User: The target is a phage protein of the Gp36 family, from Dysgonomonas sp.

Its sequence is: MLVTVEELGKTSLYPELIKKITRDDQEAAELQILAAESLVKSYMSKYDLDAIFGTTESEPTFKGSDVNLIKKVVKIIASYYLVRLSNPNVNIELYRADYEDAIDWLKDLQAGSVNPSLPYRPDDPDTPEDESAGDVWWGSNVKRKQNFD

The starting minibinder, 89 residues long, is: MKKIKIYLKPKDANLLMIMLQELIYDIKKNYPNDPEGQKIRKLAKKIFYKIADALNKSYGDGVDVEFTEEELAVIIKAIKSYIEKEKNQ

Folding the sequences together gives this model.
């Protein structure tokens, strides 16, 4: 697991409510984190999930700072799941809005519109666009237009 | 005991995990001392981890998961409970 129950309970986004829920039912918090991580992984198939999230036998091995973007997204999603479970007397629309923003960011990640420095899965067929064989012009973009003429 | 293999798209597998965790929580909160409820909760948790493990190995592909008749009955209960909650929102 990339995100721990302790880490979720200390999130600055939803400090008192989430801290109370995670303290009162650690199993519920663990299950929401696992569900949130599973959802996040479904948008990240081109990445090395074992290095980022770990396995049952090993801790996460990737230590780059951009993993903190993934942690934040997991925490937002897990927090929404926890609030929904508890049915608290709070404005759930705020949590839902954050959840929807997190999903939108994951769609952008999947589409390649955002490119955090995360390890790619070995033999991933997705190649960076600037390494494409389709760009056969040698030189700058300005020189490329001049050469055509 | 017969096992039924079911193919799940990743989105369906994720949705099942959400429905199962909600059932687990509801049983723990509403029926903490009911032995039949606790049996269902433990089985729901087993199913949850089985789906999670399958998804972890698939790297975004769909998954084949085997369920017993008893496990399928728990899945149906989780779906019904989830649908009832959505009607009250």
């Amino acid at each position: 697991m990339l995100v721990t129950v302790e880490e979720l309970g200390k999130t600055s986004l939803y400090p008192e409510l989430i801290k109370k829920i995670t303290r009162d039912d650690q199993e519920a918090a663990e299950l929401q984190i696992l569900a949130a991580e599973s959802l996040v992984k479904s948008y990240m198939s081109k990445y090395d999930l074992d290095a980022i999230f770990g396995t049952t036998e090993s801790e996460p091995t990737f230590k780059g700072s951009d993993v903190n973007l993934i942690k934040k997204v997991v925490k937002i999603i897990a927090s929404y799941y926890l609030v929904r479970l508890s049915n608290p007397n709070v404005n759930i629309e705020l949590y839902r809005a954050d959840y929807e923003d997190a999903i939108d960011w994951l769609k952008d990640l999947q589409a390649g519109s955002v490119n955090p420095s995360l390890p790619y899965r070995p033999d991933d067929p997705d190649t960076p666009e600037d390494e494409s064989a389709g760009d056969v012009w040698w030189g700058s973009n300005v020189k490329r237009k001049q050469n055509f003429d | 005991m017969k096992k039924i293999k079911i193919y799940l798209k990743p989105k369906d597998a994720n949705l099942l995990m959400i429905m199962l965790q909600e059932l687990i929580y509801d049983i723990k909160k509403n029926y903490p001392n009911d032995p039949e409820g606790q049996k269902i909760r433990k089985l729901a948790k087993k199913i949850f981890y089985k789906i999670a493990d399958a998804l972890n190995k698939s790297y975004g592909d769909g998954v084949d998961v085997e369920f017993t008749e008893e496990e399928l009955a728990v899945i149906i209960k989780a779906i019904k409970s989830y649908i009832e909650k959505e009607k009250n929102q």

What is the site like?

Reply: It is mostly helical. The target's Leu31, Leu34, Ala35, Leu39, Tyr81 and Leu85 offer hydrophobic surface, bordered by acidic Asp25 and Glu27 and basic Lys41 and Arg84. The binder meets it mainly with its first two helices. All structures and binding changes here are computational predictions, not observations.

User: What does Tyr82Phe do? In the binder's third helix, Tyr82 hydrogen-bonds to the target's Arg84.

Reply: It is predicted to be tolerated, and the starting design remains the template, the best so far on which mutations are made. Phe82 rests against Arg84 while binder Gln89 gains a hydrogen bond to it, so the hydroxyl seems dispensable.

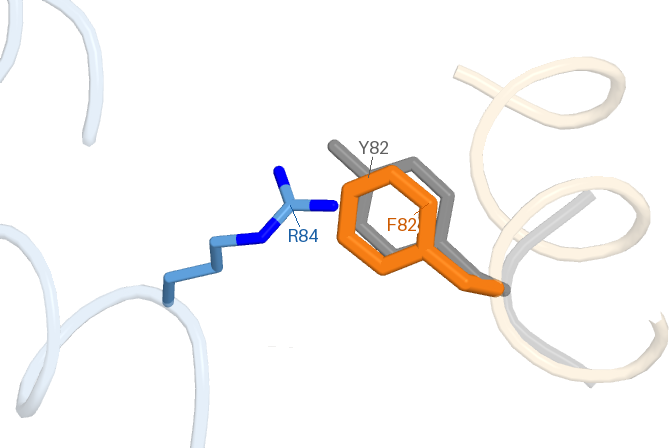
Tyr82Phe beside target Arg84, with the old side chain gray, the new one orange and the target's residues blue. The close-ups each come from a single predicted structure, whose polar contacts are dashed; the text follows the consensus of the predictions, so the two can differ.

User: And Phe48Trp? This second-helix ring lies against target Leu31, Leu34 and Ala35.

Reply: The design is predicted to bind more weakly, so Phe48 stays. The variant cannot be placed reliably on the target, which leaves its contacts unknown. The indole may be too bulky for this patch.

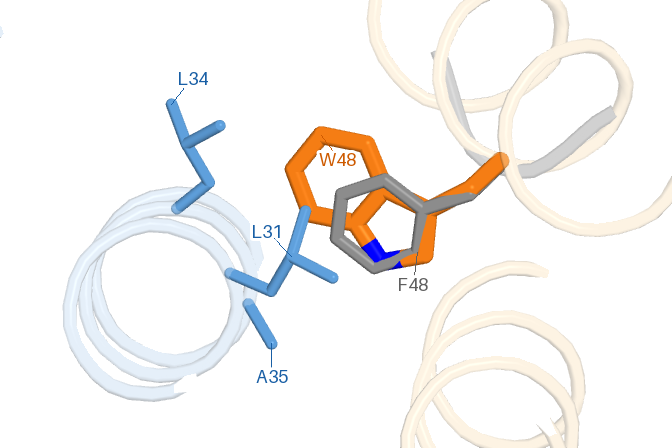
Phe48Trp overlaid on the template's pose, with target Leu31, Leu34 and Ala35.

User: Gln21, in the first helix, touches target Leu31 and Gln32, hydrogen-bonding to the latter's side chain and backbone. What about Gln21Ser?

Reply: This design is predicted to bind far more tightly and becomes the template. Ser21 still touches Leu31 and hydrogen-bonds to Gln32, and binder Asn14 gains a hydrogen bond to the backbone of target Ala35. A shorter polar side chain may let the helix settle closer.

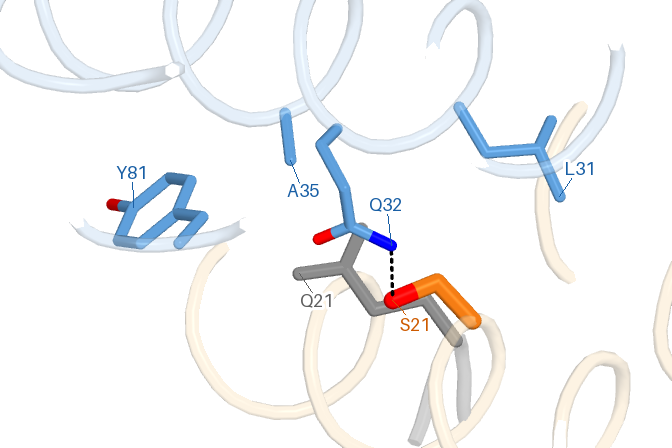
Gln21Ser among target Leu31, Gln32, Ala35 and Tyr81.

User: Besides that backbone bond, Asn14 touches target Leu39. How does Asn14His fare?

Reply: Predicted binding is about the same, and Asn14 is kept. His14 retains both interactions, lies against target Ala35 and Tyr81, and hydrogen-bonds to Tyr81, while binder Tyr82 loses contact with target Arg84. Added contacts need not bring a net gain.

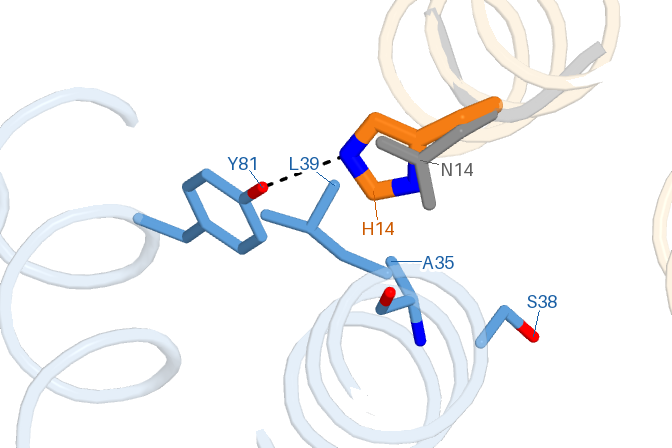
Asn14His with target Ala35, Ser38, Leu39 and Tyr81.

User: Consider Ile18Thr/Lys28His/Arg41Glu/Asn56Lys. On the target, Ile18 touches Ala35 and Tyr81, Lys28 forms salt bridges with Asp25 and Glu27, Arg41 grazes Glu27, and Asn56 hydrogen-bonds to Lys41.

Reply: It underperforms in silico and is dropped. Lys56 pairs with target Asp50, but Thr18 keeps only Tyr81, His28 trades the salt bridges for a hydrogen bond to Asp25, and Glu41 sits near Glu27. A poorer charge match at the acidic edge is a plausible cause, though no mutation is isolated.

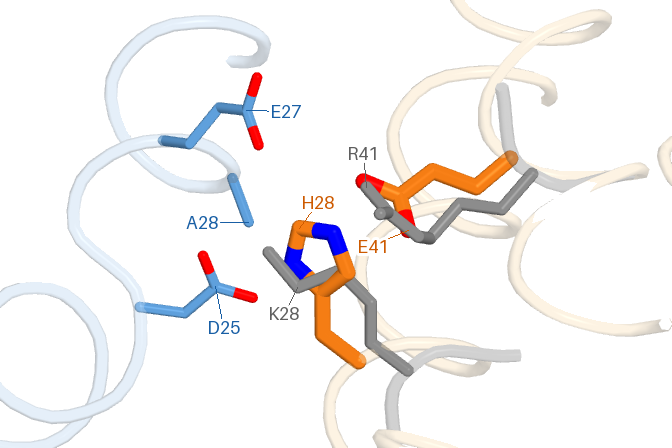
Lys28His and Arg41Glu near target Asp25, Glu27 and Ala28.

User: What of Met17Phe/Glu22Asp/Ile24Met/Arg41Gln? Met17 meets target Ser38, Glu22 pairs with target Arg84 and touches Leu85, Ile24 meets target Leu31, and Arg41 brushes Glu27.

Reply: Together they are predicted to weaken binding, so none is kept. Phe17 adds target Ala35, Asp22 keeps Arg84 but not Leu85, Met24 keeps Leu31, and Gln41 has no lasting partner. Among other shifts, binder Ile18 loses target Tyr81 and Ser21 loses Leu31, suggesting that the first helix sits less well.

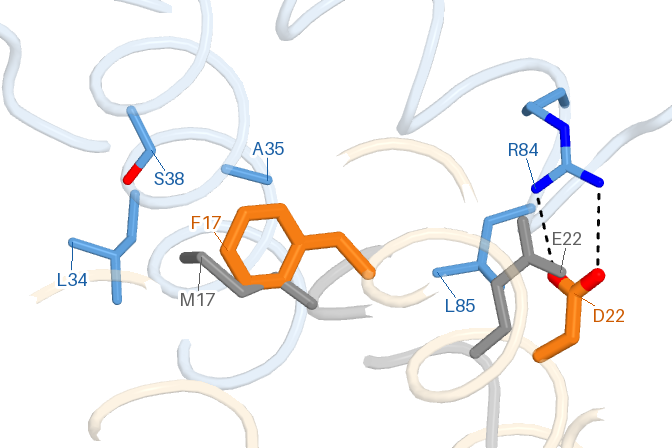
Met17Phe and Glu22Asp with target Ala35, Ser38, Arg84 and Leu85.

User: And Lys28Leu/Arg41Gln/Phe48Trp/Tyr49Leu? Lys28 and Arg41 face the target's acidic edge, while both rings cover its Leu31 and Leu34.

Reply: The combination is predicted to be severely damaging, and the template stands. No trustworthy arrangement emerges, so contacts cannot explain it. Trp48, already unfavorable alone, probably contributes.

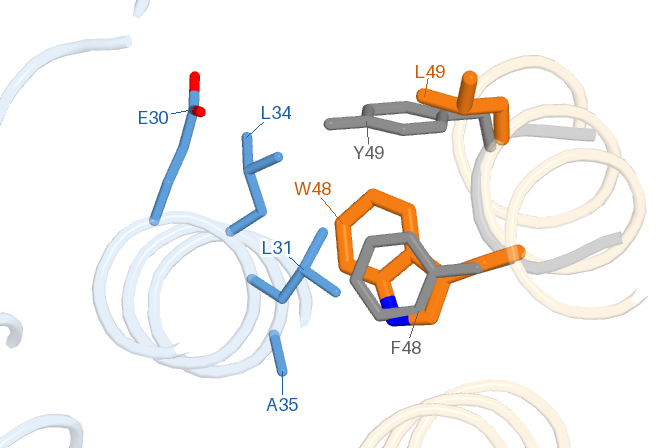
Phe48Trp and Tyr49Leu overlaid on the template's pose, with target Glu30, Leu31, Leu34 and Ala35.

User: How about Lys28Arg/Lys45Ala/Phe48Leu/Tyr59His? Both lysines pair with target Glu27, and Lys28 also with Asp25. Phe48 covers target Leu31 and Leu34, and the loop residue Tyr59 lies against target Leu49 and Arg121.

Reply: This design is predicted to bind far worse and is set aside. Arg28 preserves the salt bridges, but Ala45 loses Glu27, Leu48 reaches only Leu31, and His59 merely skims the target's loops. Shrinking several interface side chains at once probably removes too much support.

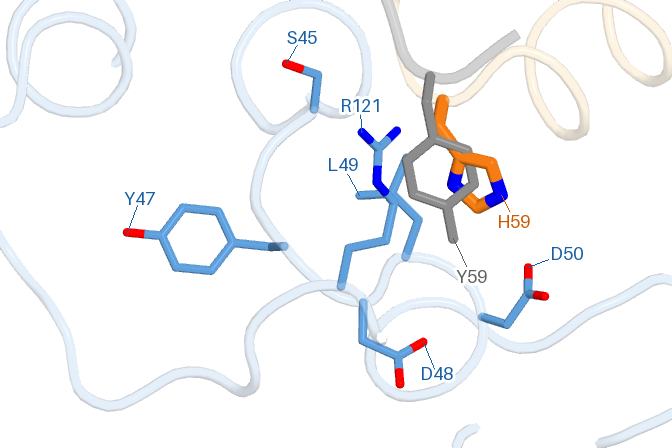
Tyr59His facing target Ser45, Leu49, Asp50 and Arg121.

User: What does Lys28Asn do alone, given the lysine's salt bridges to target Asp25 and Glu27?

Reply: It is predicted to be tolerated, without displacing the template. Asn28 hydrogen-bonds to Glu27, so a neutral polar contact appears sufficient here.

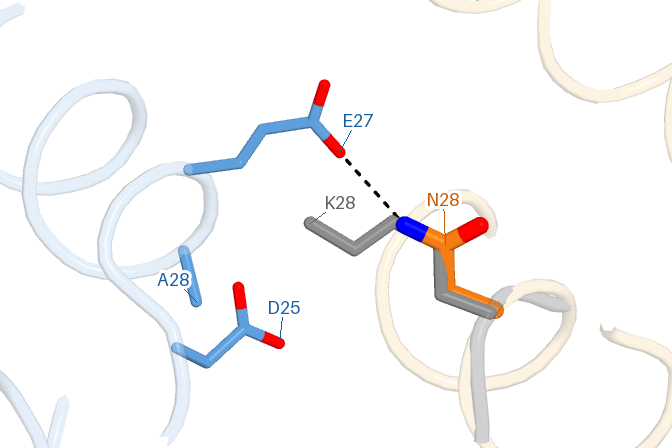
Lys28Asn beside target Asp25, Glu27 and Ala28.

User: And Asn14Leu? The asparagine bonds to the backbone of target Ala35 and touches Leu39.

Reply: It is predicted to strengthen binding, and Leu14 joins Ser21 in the template. The hydrogen bond goes, and the leucine nestles against target Ser38 and Leu39. It probably costs less to bury beside Leu39 than asparagine or histidine, whose polar groups must shed water.

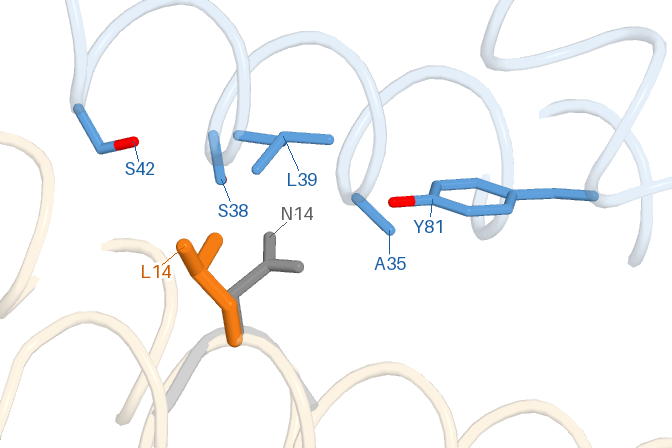
Asn14Leu among target Ala35, Ser38, Leu39, Ser42 and Tyr81.

User: One helical turn along, Ile18 leans on target Tyr81. What about Ile18Leu?

Reply: Predicted binding is essentially unchanged, so Ile18 stays. Leu18 meets the same ring, which suggests that either aliphatic shape serves.

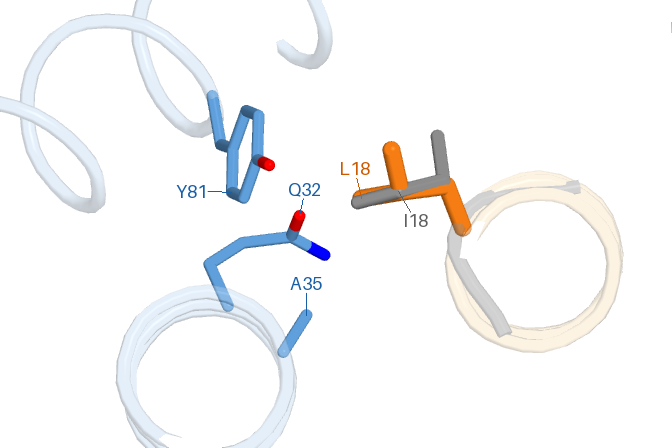
Ile18Leu with target Gln32, Ala35 and Tyr81.

User: Take Met17Leu/Glu22Arg/Lys28Asn/Phe48Ile. On the target, Met17 touches Ser38, Glu22 touches Leu85, Lys28 pairs with Asp25 and Glu27, and Phe48 covers Leu31 and Leu34.

Reply: The set is predicted to be tolerated but is not adopted. Leu17 moves to target Ala35, Arg22 keeps Leu85, Asn28 bonds to Glu27, and Ile48 keeps only Leu31. Binder Lys45 gains a salt bridge to target Glu30, and Asn56 a hydrogen bond to target Asp50, perhaps offsetting the losses.

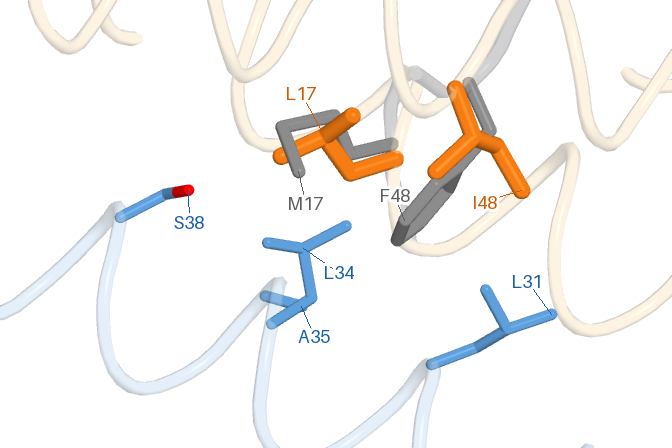
Phe48Ile and Met17Leu with target Leu31, Leu34, Ala35 and Ser38.

User: What happens with Met17Thr/Ile18Asp/Tyr25His/Lys45Arg? Met17 meets target Ser38, Ile18 target Tyr81, and Tyr25 target Leu85 and Ser86, while Lys45 pairs with target Glu27.

Reply: The design is predicted to bind far more weakly and is discarded. Its position on the target is too uncertain to read contacts from. Burying a charged Asp18 against Tyr81 could be costly, but that is conjecture.

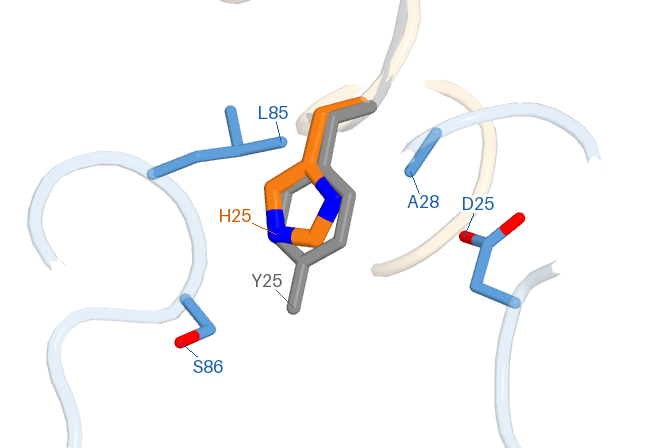
Tyr25His overlaid on the template's pose, with target Asp25, Ala28, Leu85 and Ser86.

User: And Glu22Gly/Tyr25Phe/Arg41Pro/Lys45Glu? Glu22 and Tyr25 touch target Leu85, Tyr25 also Ser86, and in this template both Arg41 and Lys45 pair with target Glu27.

Reply: It underperforms badly in silico, leaving the template in place. Phe25 keeps the ring's contacts, but Gly22 hardly reaches Leu85, Pro41 loses Glu27, and Glu45 brings a like charge near it. Binder Ile24 also loses target Leu31, and Lys28 its bridge to Asp25. Repulsion may combine with the tendency of glycine and proline to destabilize helices.

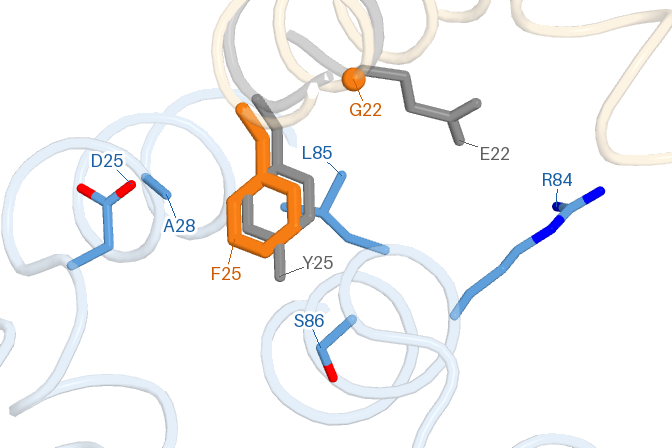
Tyr25Phe and Glu22Gly near target Ala28, Arg84, Leu85 and Ser86.

User: What about Lys45Tyr, where the lysine pairs with target Glu27?

Reply: That mutation is predicted to be damaging, so Lys45 remains. Tyr45 lies against target Glu27 and Leu31, which apparently does not by itself repay the lost salt bridge.

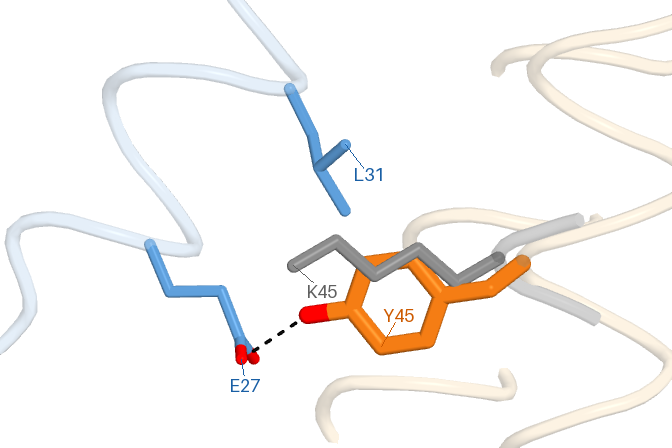
Lys45Tyr beside target Glu27 and Leu31.

User: And Ile24Val/Lys45Tyr/Tyr49Met/Glu66Asp? Ile24 touches target Leu31, Lys45 pairs with Glu27, Tyr49 covers target Leu31 and Leu34, and Glu66, on a binder strand, has no stable target contact.

Reply: This design is predicted to bind about as well as the template, which is retained. Val24 keeps Leu31, Tyr45 again meets Glu27 and Leu31, Met49 keeps only Leu34, and Asp66 stays uninvolved. The accompanying mutations seem to compensate for Tyr45, possibly by making room around Leu31.

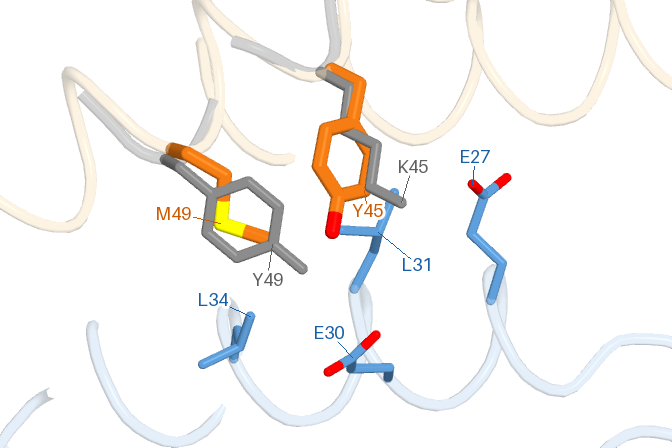
Tyr49Met and Lys45Tyr with target Glu27, Glu30, Leu31 and Leu34.

User: How does Met17Glu/Arg41His/Ala52Val/Asn56Ser fare? On the target, Met17 touches Ser38, Arg41 pairs with Glu27, Ala52 touches Leu34, and Asn56 hydrogen-bonds to Lys41.

Reply: It outperforms the template in silico and replaces it. Glu17 hydrogen-bonds to Ser38, His41 touches and hydrogen-bonds to Glu27, Val52 rests on Leu34, and Ser56 only grazes target Lys41 and Leu49. Binder Tyr25 loses target Ser86, and binder Glu86 its bridge to Arg84. The new hydrogen bonds or valine's greater hydrophobic bulk may outweigh those losses, but no single mutation can be credited.

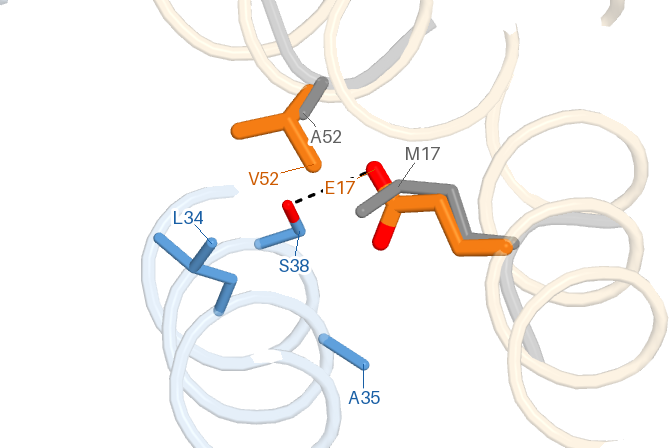
Met17Glu and Ala52Val with target Leu34, Ala35 and Ser38.

User: What of Ile18Tyr/Lys45Glu/Tyr59Glu/Asp61Asn? Ile18 meets target Tyr81 and Lys45 pairs with target Glu27. Tyr59 touches target Ser45, Leu49 and Arg121 and bonds to Leu49's backbone, while its loop neighbor Asp61 has no consistent target partner.

Reply: The design is predicted to bind worse and is not kept. Tyr18 shifts to target Arg84, Glu45 sits near Glu27, Glu59 forms a salt bridge with Arg121 but gives up the other loop contacts, and Asn61 stays unengaged. Charge repulsion and lost packing are both plausible causes.

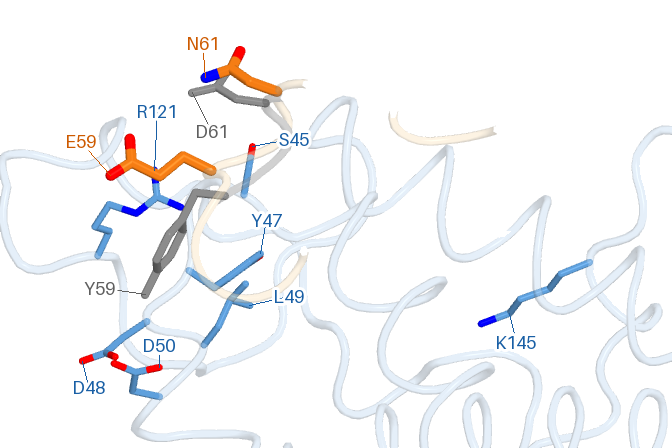
Tyr59Glu and Asp61Asn near target Ser45, Leu49, Asp50 and Arg121.

User: Which design is best overall?

Reply: The one carrying Asn14Leu/Met17Glu/Gln21Ser/Arg41His/Ala52Val/Asn56Ser. It is predicted to bind far more tightly than the start, with a confidently modelled interface.

Its sequence is: MKKIKIYLKPKDALLLEIMLSELIYDIKKNYPNDPEGQKIHKLAKKIFYKIVDALSKSYGDGVDVEFTEEELAVIIKAIKSYIEKEKNQ

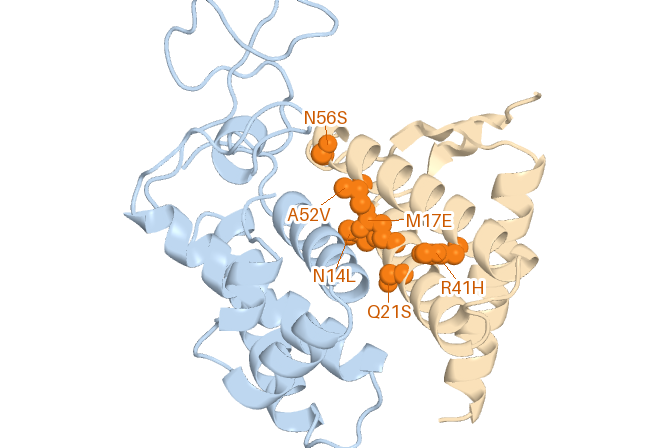
The whole final complex, with the target pale blue, the binder pale orange and side chains that differ from the start as orange spheres.

User: So what does this target want from a binder?

Reply: In the first helix, the predictions most clearly favor a small polar serine at position 21, facing target Gln32, and a hydrophobic leucine at 14, against target Ser38 and Leu39. Glu17, His41, Val52 and Ser56 are favored as a group.

The binder's Ile24, Phe48, Tyr49 and Val52 supply hydrophobic cover for the target's Leu31 and Leu34 patch. Binder Ile18 and Tyr25 do the same for target Tyr81 and Leu85, Glu22 pairs with target Arg84, and Tyr59 holds the target's loops. Facing target Asp25 and Glu27, the predictions favor positive or hydrogen-bonding side chains at 28, 41 and 45, although tyrosine at 45 passes when neighbors change with it.

They disfavor tryptophan at 48. On the less certain evidence of combined mutations, they also argue against acidic residues at 18, 41 or 45, glycine or proline in the interface helices, and replacing Tyr59.